# Reshaping a minibinder for a PIN domain-containing protein

The target is a PIN domain-containing protein from Nostocales.

Target sequence: MRLEGRIKQAFPSALIVVPENIVQLMTNHPNDRHVLAAAVVAKANIIVTSNLKHFQDRDLAPWQIQAKSPDEFLTELYYLYPEQVIEVLQLQSQSLKKPPMSFIELLELLSREAPRFTSNIKSQI

Starting binder sequence: MRRIYAIPRDDERFAPLPLSDPSRRDAWQDLLRRAAANLPADRVVVIDLSGPDGDDGLVLVVRPRR

Predicted structure:
């Protein structure tokens, strides 16, 4: 089952609908204004996105929100909480059964999307 | 249009996806969601799970359990 289906089953009321009047206050890329608006309403500190061009600092600063790439986000989390991040990866590696995947193999799988994150982990194990 | 869901962090109902047919995308999305749970308890993070390949347009607002 895809992640969205699991969310709907576990949390039937989780869908967020952002009022249009709030969306129209946002100045970032038009296709993602509702995402920024949702972040503002939720009082989020960070938006993690591969599409940083749609969330430029000038458009986020009035709301005290930062955009970070997934690689930047994971790298910073590893710096702050190294044991917890390693535990997450170990649990994920252990959940893989077809085929079994070692911790190192998992890092290689992730390295194309998160090269700095995975490189930092490899240098310290 | 991107669909946006608010979820609590560290909720057992989001046990790791069974990766019996793993794609790099599924592992990636699961890692980002699980990693966000390690932030300080008062932090709210928005995770855009849409990839550059135009994945299903899913966005998560990950917020404190309490």
């Amino acid at each position: 089952m895809r992640l969205e289906g699991r969310i709907k089953q576990a949390f039937p009321s989780a869908l967020i609908v952002v009022p249009e009047n709030i969306v129209q206050l946002m100045t970032n890329h038009p296709n993602d204004r509702h995402v920024l608006a949702a972040a503002v309403v939720a009082k989020a500190n960070i938006i993690v996105t591969s599409n940083l061009k749609h969330f430029q600092d000038r458009d986020l600063a009035p709301w005290q929100i930062q955009a970070k790439s997934p690689d930047e986000f994971l790298t910073e989390l590893y710096y702050l909480y190294p044991e917890q991040v390693i535990e997450v990866l170990q649990l994920q590696s252990q959940s893989l059964k077809k085929p079994p995947m070692s911790f190192i193999e998992l890092l290689e799988l992730l390295s194309r999307e998160a090269p700095r994150f995975t490189s930092n982990i490899k240098s310290q194990i | 249009m991107r669909r946006i869901y608010a979820i609590p962090r560290d909720d057992e109902r989001f046990a790791p996806l069974p990766l019996s047919d793993p794609s790099r995308r599924d592992a990636w999305q699961d890692l980002l969601r699980r990693a966000a749970a390690n932030l300080p308890a008062d932090r709210v993070v928005v995770i855009d799970l849409s990839g550059p390949d135009g994945d299903d347009g899913l966005v998560l607002v990950v917020r404190p359990r309490r």

All structures and outcomes here are computed predictions, not measurements.

## The binder's helix and nearby loops

Does R43E, in a loop of the binder, help or hurt? Neither, by prediction. The arginine hydrogen-bonds to target N45 and rests against it, whereas glutamate only grazes target N45 and I46. The hydrogen bond therefore seems dispensable. The starting design remains the running best.

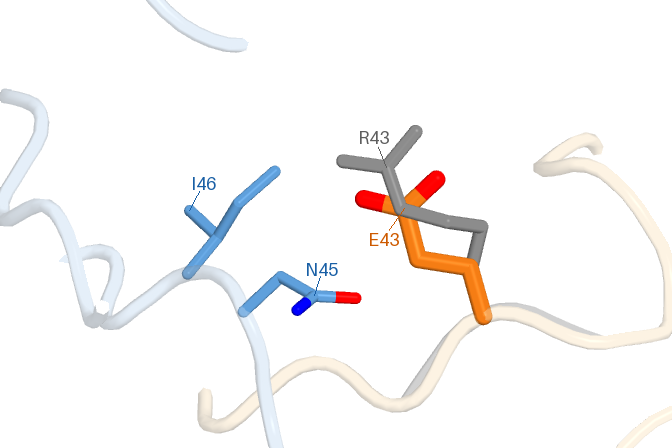
R43E beside target N45 and I46, with the old side chain gray, the new one orange and the target's residues blue. These views use one predicted model apiece and draw its polar contacts as dashes; the text counts only contacts that most of the models share.

What is the expected effect of W28V, in the binder's helix? It is expected to enhance binding. Tryptophan spreads across target P70, L74, L110, E113 and A114, while valine touches only L110 and E113. Its neighbours gain, however: binder A27 reaches target L109, and binder L31 reaches target F117. The bulky ring may have kept the helix from settling into this mostly hydrophobic surface. W28V joins the running best.

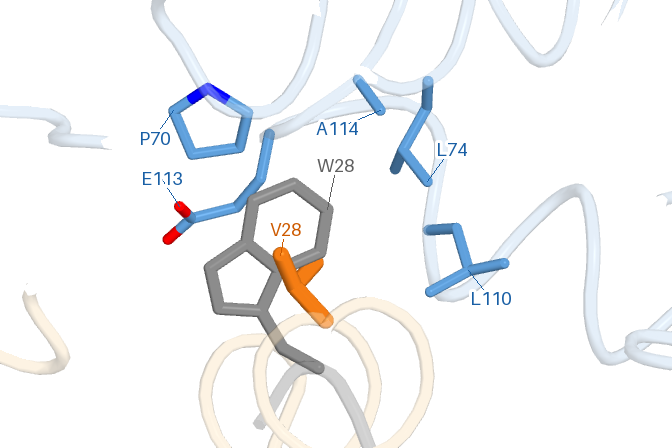
W28V with target P70, L74, L110, E113 and A114.

Is complex formation favoured or disfavoured by P16D, in the long loop before the binder's helix? It is predicted to be essentially unaffected. Proline only brushes target R6, and aspartate finds no lasting partner, despite carrying the charge that could attract an arginine. Binder F14 loses its hold on target L3, R6 and I7 at no apparent cost. The running best keeps P16.

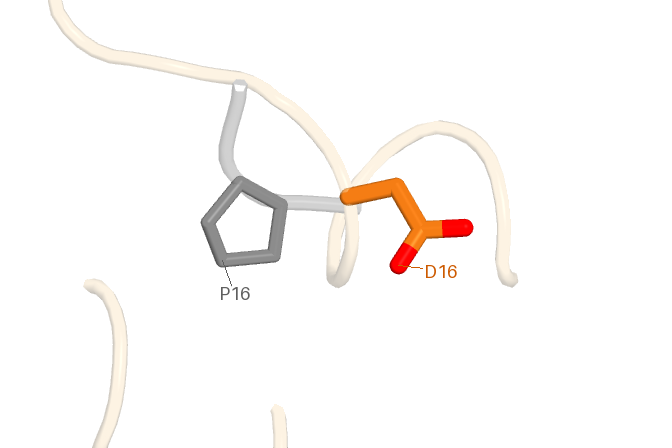
P16D, with the old binder laid onto the new pose and no target residue near enough to draw.

Does L32F, in the binder's helix, help or hurt? It is predicted to hurt. Leucine fits against target V48, P70, F73 and L74, but the larger phenylalanine keeps only P70 and L74. Binder L31 also leaves target F117, and binder D30 loses its hydrogen bond to target Q92. The rigid ring probably fits poorly and nudges the helix out of place. L32 stays.

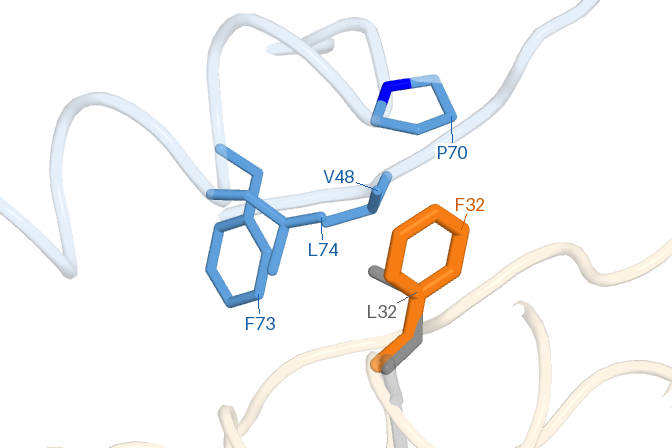
L32F with target V48, P70, F73 and L74.

## The first strand and the long loop

What should we expect from combining the binder loop changes D11R and S20D with R33A in the helix? Together they are expected to diminish binding.

Position 11 trades contact with target F11 for a salt bridge to target E87. Position 20 slips off target K98 and only skims K97. Alanine at 33 removes a positive charge near target R6 and touches target L3. Some of this looks attractive, but binder I4 and V61 lose their packing on target V35 and I16, respectively. No single change can be blamed, and none is kept.

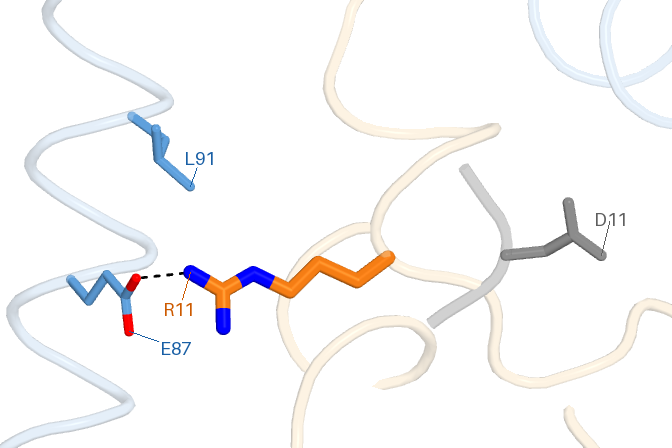
D11R near target E87 and L91, with the old binder laid onto the new pose.

Does I7V, in the binder's first strand, favour complex formation? The prediction shows little difference. Valine lies against target I7 and F11 just as isoleucine does, so this patch apparently accepts either branched hydrophobic side chain. The running best retains isoleucine.

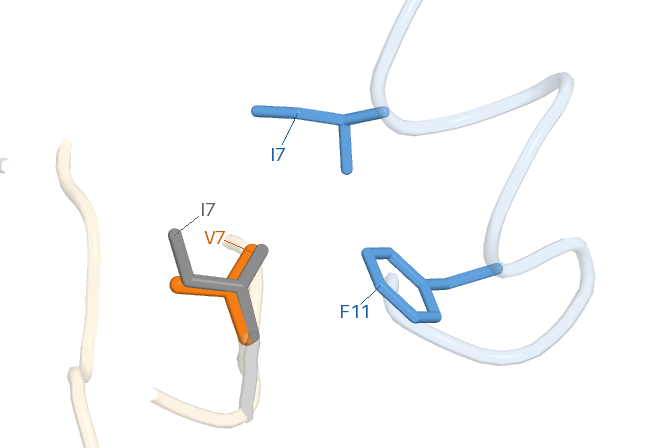
Binder I7V against target I7 and F11.

Do R9A and S20D, both in the binder's long loop, help or hurt? The pair is predicted to hurt. Position 9 has no stable target contact before or after, and position 20 rests on target K98 either way. Elsewhere, binder L39 leaves target F73 and binder F14 leaves target R6. The contacts at the changed positions do not explain the result. Both changes are dropped.

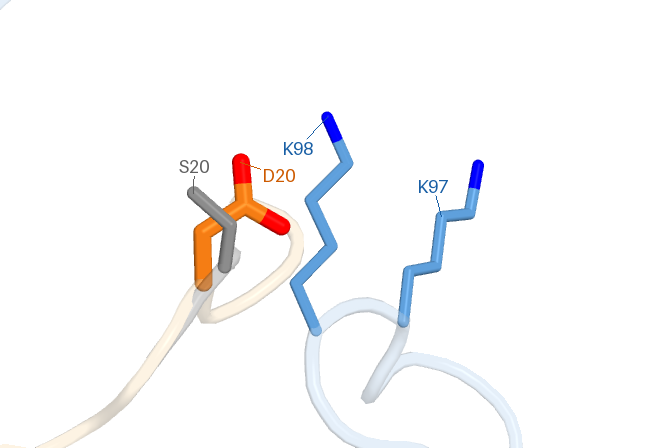
S20D near target K97 and K98.

How are Y5L in the binder's first strand and D11E in the following loop expected to affect binding? They are expected to weaken it.

Tyrosine hydrogen-bonds to target E4 and lies across target E4, I7, K8, A14 and L15. Leucine keeps the hydrophobic partners but reaches neither charged residue, and it has no hydroxyl to offer. Glutamate at 11 also loses the aspartate's contact with target F11. Losing the tyrosine is a plausible cause, although this trial cannot separate the changes. Neither is kept.

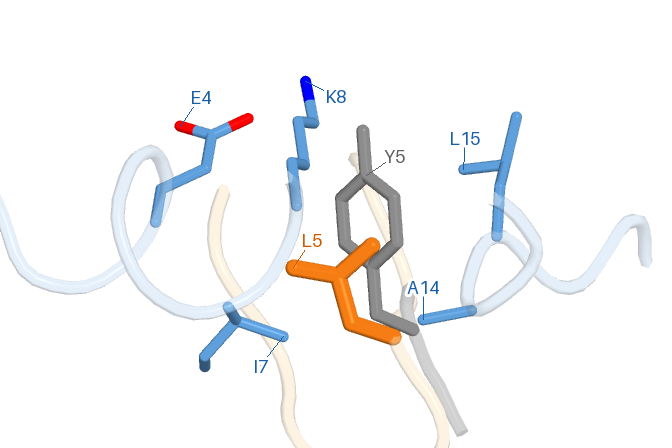
Y5L with target E4, I7, K8, A14 and L15.

## The helix face and its flanking loops

Is complex formation favoured or disfavoured by V28L and L31F, both in the binder's helix? It is favoured in the prediction.

Leucine at 28 keeps target L110 and E113 and extends to target P70. Phenylalanine at 31 retains target L74, L89, L110 and F117 while adding V88 and Q92. The pair seems to fill the hydrophobic surface between the target's helices more completely, though the credit cannot be divided. Binder P18, D21 and D26 also gain hydrogen bonds. Both changes enter the running best.

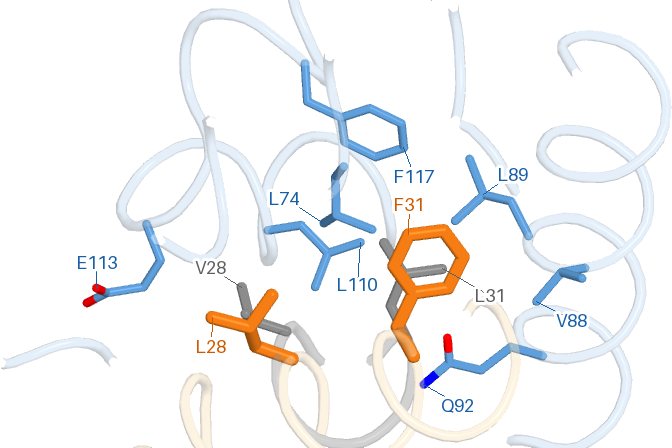
L31F and V28L among target L74, V88, L89, Q92, L110, E113 and F117.

Do S20D and P40L, in the loops on either side of the binder's helix, help or hurt? They hurt, according to the prediction.

Serine at 20 makes only glancing contacts, whereas aspartate hydrogen-bonds to the backbone of target M1 and leans on target K98. Position 40 goes from grazing target Y81 to packing against target F73. Against these local gains, binder L19 loses its backbone hydrogen bond with target K97. Removing the proline may also loosen its loop, but the cause is uncertain. The running best is unchanged.

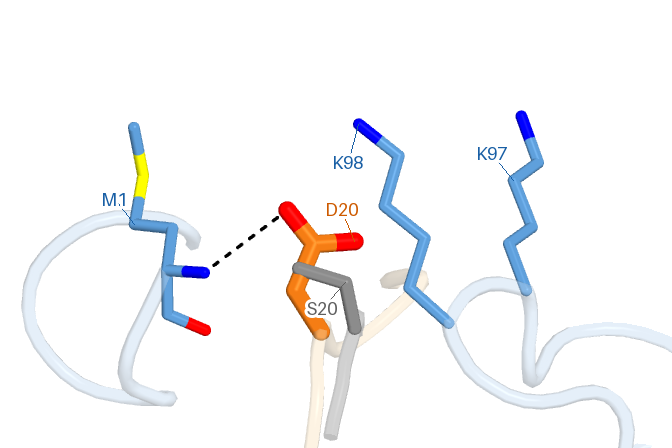
S20D with target M1, K97 and K98.

What is the expected effect of P18F in the binder's long loop together with N38T at the end of its helix? Binding is expected to diminish.

P18 rests on target K97, and its backbone hydrogen-bonds to target R6. Phenylalanine loses both interactions and only brushes R6. Threonine at 38 gives up the asparagine's packing on target Y81 for a faint contact with target V88. Both sites lose grip, so either could be responsible. Neither change is carried forward.

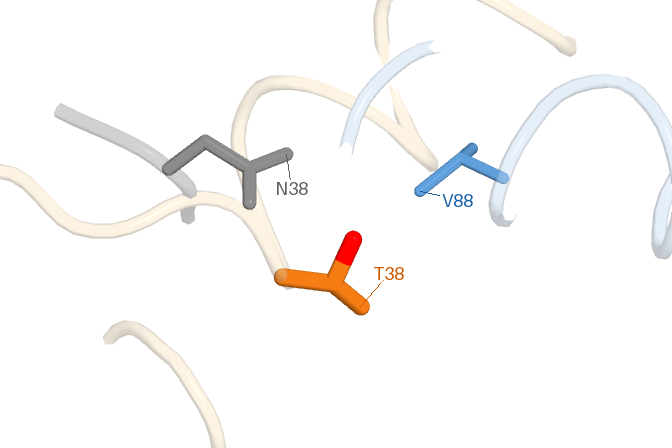
N38T near target V88, with the old binder laid onto the new pose.

Is complex formation favoured by L39I, just past the binder's helix? It is predicted to be disfavoured. Leucine sits against target F73 and L77, while isoleucine lies against target Y81, Q84, V85 and V88. Binder P18 and L19 meanwhile lose their contacts with target K97. Isoleucine branches closer to the backbone, which may shift the binder's seating. Touching more residues does not guarantee a better fit, and L39 stays.

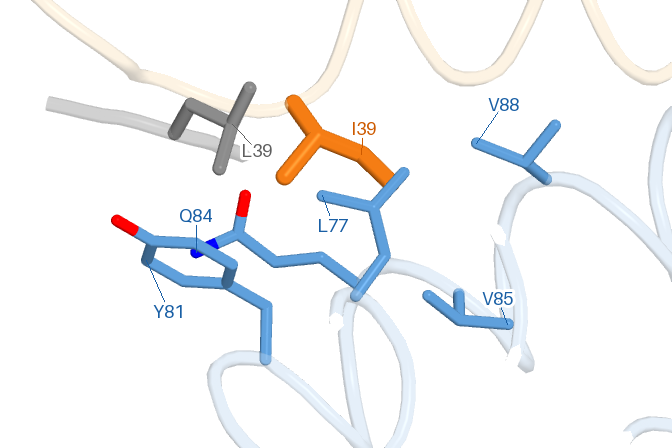
L39I with target L77, Y81, Q84, V85 and V88, the old binder laid onto the new pose.

## The strands, the long loop and the helix

Does V59I, in the binder's third strand, help or hurt? Neither, as modelled. Both side chains lean on target V35, and the extra carbon finds no new partner. The running best keeps valine.

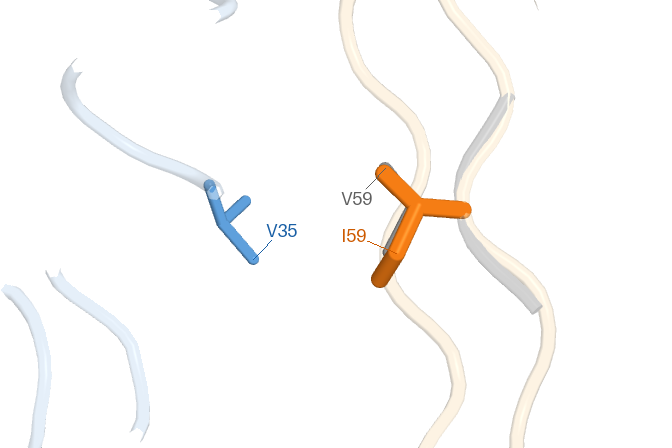
V59I against target V35.

What is the expected effect of the binder's P18F on its own? It is expected to diminish binding. Again the backbone hydrogen bond to target R6 and the packing on target K97 disappear, leaving the ring scarcely in contact with R6. Proline restricts backbone geometry, so it probably holds this loop in a useful shape. P18F could thus account for the earlier loss alongside N38T, whose own effect remains unknown. P18 stays.

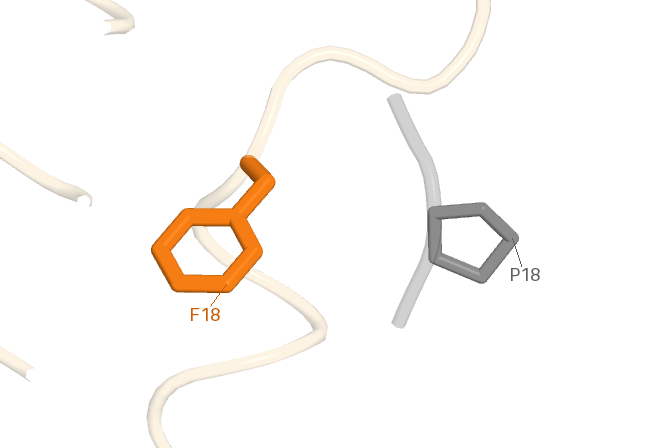
P18F, with the old binder laid onto the new pose and no target residue within drawing range.

Is complex formation favoured or disfavoured by R13Y and S20D in the binder's long loop, combined with N38T in the helix? The prediction favours it.

Tyrosine at 13 gives up the arginine's contact with target F11 and finds no steady replacement. Aspartate at 20 turns glancing contacts into a salt bridge with target R6 and packing on target K98. Threonine at 38 keeps target Y81 and adds Q84.

The salt bridge is a tempting explanation, since it is absent from the earlier, poorer designs carrying S20D. Still, none of these changes is tested alone, and their value may depend on their surroundings. All three join the running best.

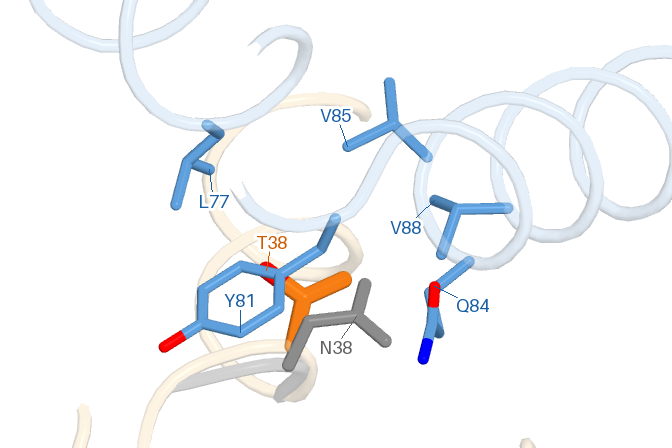
N38T with target L77, Y81, Q84, V85 and V88.

Do P22M in the binder's long loop and D48T in its second strand help or hurt? They are predicted to hurt.

Methionine touches target L96 just as proline does. Threonine at 48 removes a negative charge near target D32, keeps the backbone pairing with target V48 and S50, and adds packing on target F55. However, its backbone hydrogen bond to target T49 is lost, and binder D21 leaves target P99. A loop made more flexible by losing proline might outweigh the relief of charge repulsion, but that is not established. Both changes are discarded.

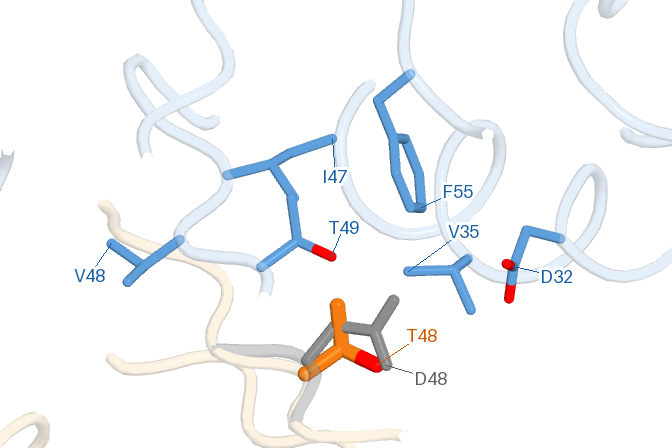
D48T with target D32, V35, I47, V48, T49 and F55.

What is expected from I4L in the binder's first strand, with D26R and F31L in its helix? Binding is expected to diminish sharply.

Leucine at 4 keeps the backbone pairing with target I16 but loses target H34. Aspartate at 26 forms a salt bridge with target R2 and hydrogen-bonds to the backbone of target L3. Arginine forfeits both and brings a positive charge close to R2. Leucine at 31 no longer reaches target V88 or Q92. The charge reversal looks especially damaging, but all three changes remove contacts and may share the cost. None is kept.

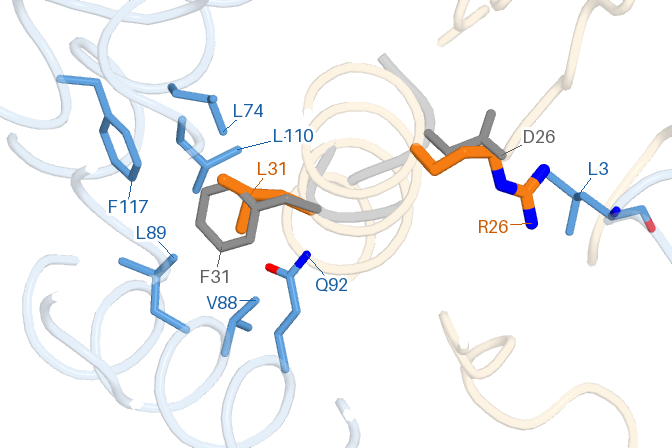
F31L and D26R with target L3, L74, V88, L89, Q92, L110 and F117.

Is complex formation favoured or disfavoured by L28Y, F31L and T38A, all in the binder's helix? It is computed to be disfavoured.

Tyrosine at 28 keeps target P70 and E113 but loses L110. Leucine at 31 again gives up target V88 and Q92, and alanine at 38 trades target Y81 for L77. Binder D20 also loses its salt bridge with target R6. The result is consistent with position 28 disliking large rings and position 31 benefiting from one, without isolating either effect. The running best stands.

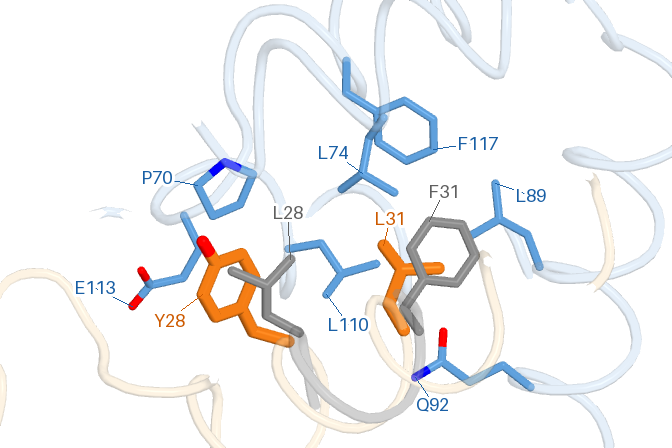
F31L and L28Y with target P70, L74, L89, Q92, L110, E113 and F117.

## What this target wants from a binder

The overall best design carries R13Y, S20D, W28L, L31F and N38T. It is predicted to bind far better than the start, with a confidently modelled interface.

Best binder sequence: MRRIYAIPRDDEYFAPLPLDDPSRRDALQDFLRRAAATLPADRVVVIDLSGPDGDDGLVLVVRPRR

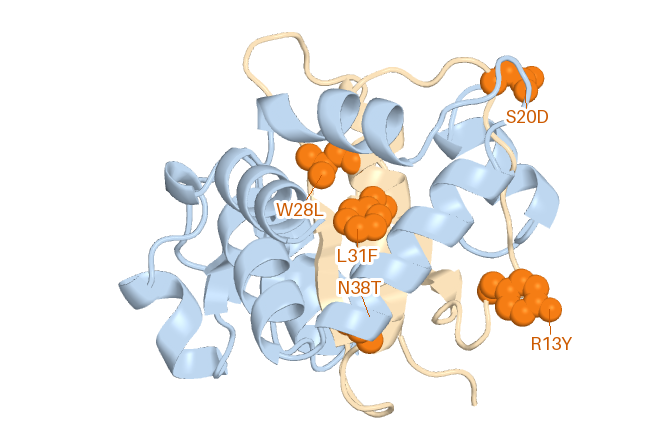
The whole final complex, with the target pale blue, the binder pale orange and side chains that differ from the start shown as orange spheres.

The predictions favour a hydrophobic helix face with carefully matched side-chain sizes. Binder position 28 suits a modest aliphatic residue against target L110 and E113. Position 31 appears to suit phenylalanine among target L74, V88, L89, Q92, L110 and F117. Leucine is preferred at 32 and 39, both beside target F73.

The binder's strands hold the target through backbone hydrogen bonds, from I4 and A6 to target I16 and A14, and from V44, V46 and D48 to the stretch from target N45 to S50. The favoured designs also keep binder Y5, which offers a ring for packing and a hydroxyl for target E4.

Near the target's N-terminus, the best model places acidic binder residues opposite arginines: D26 with target R2 and D20 with target R6. Support for these comes only from combined changes, and D20 does not always form its bridge. Proline at binder position 18 is supported by a single-change trial. Positions 7, 16, 43 and 59 tolerate the substitutions tried, with no predicted gain.

The predictions most directly discourage tryptophan at binder position 28, phenylalanine at 18 or 32, and isoleucine at 39. Less directly, they warn against a positive charge facing target R2 and against shrinking binder Y5 or F31.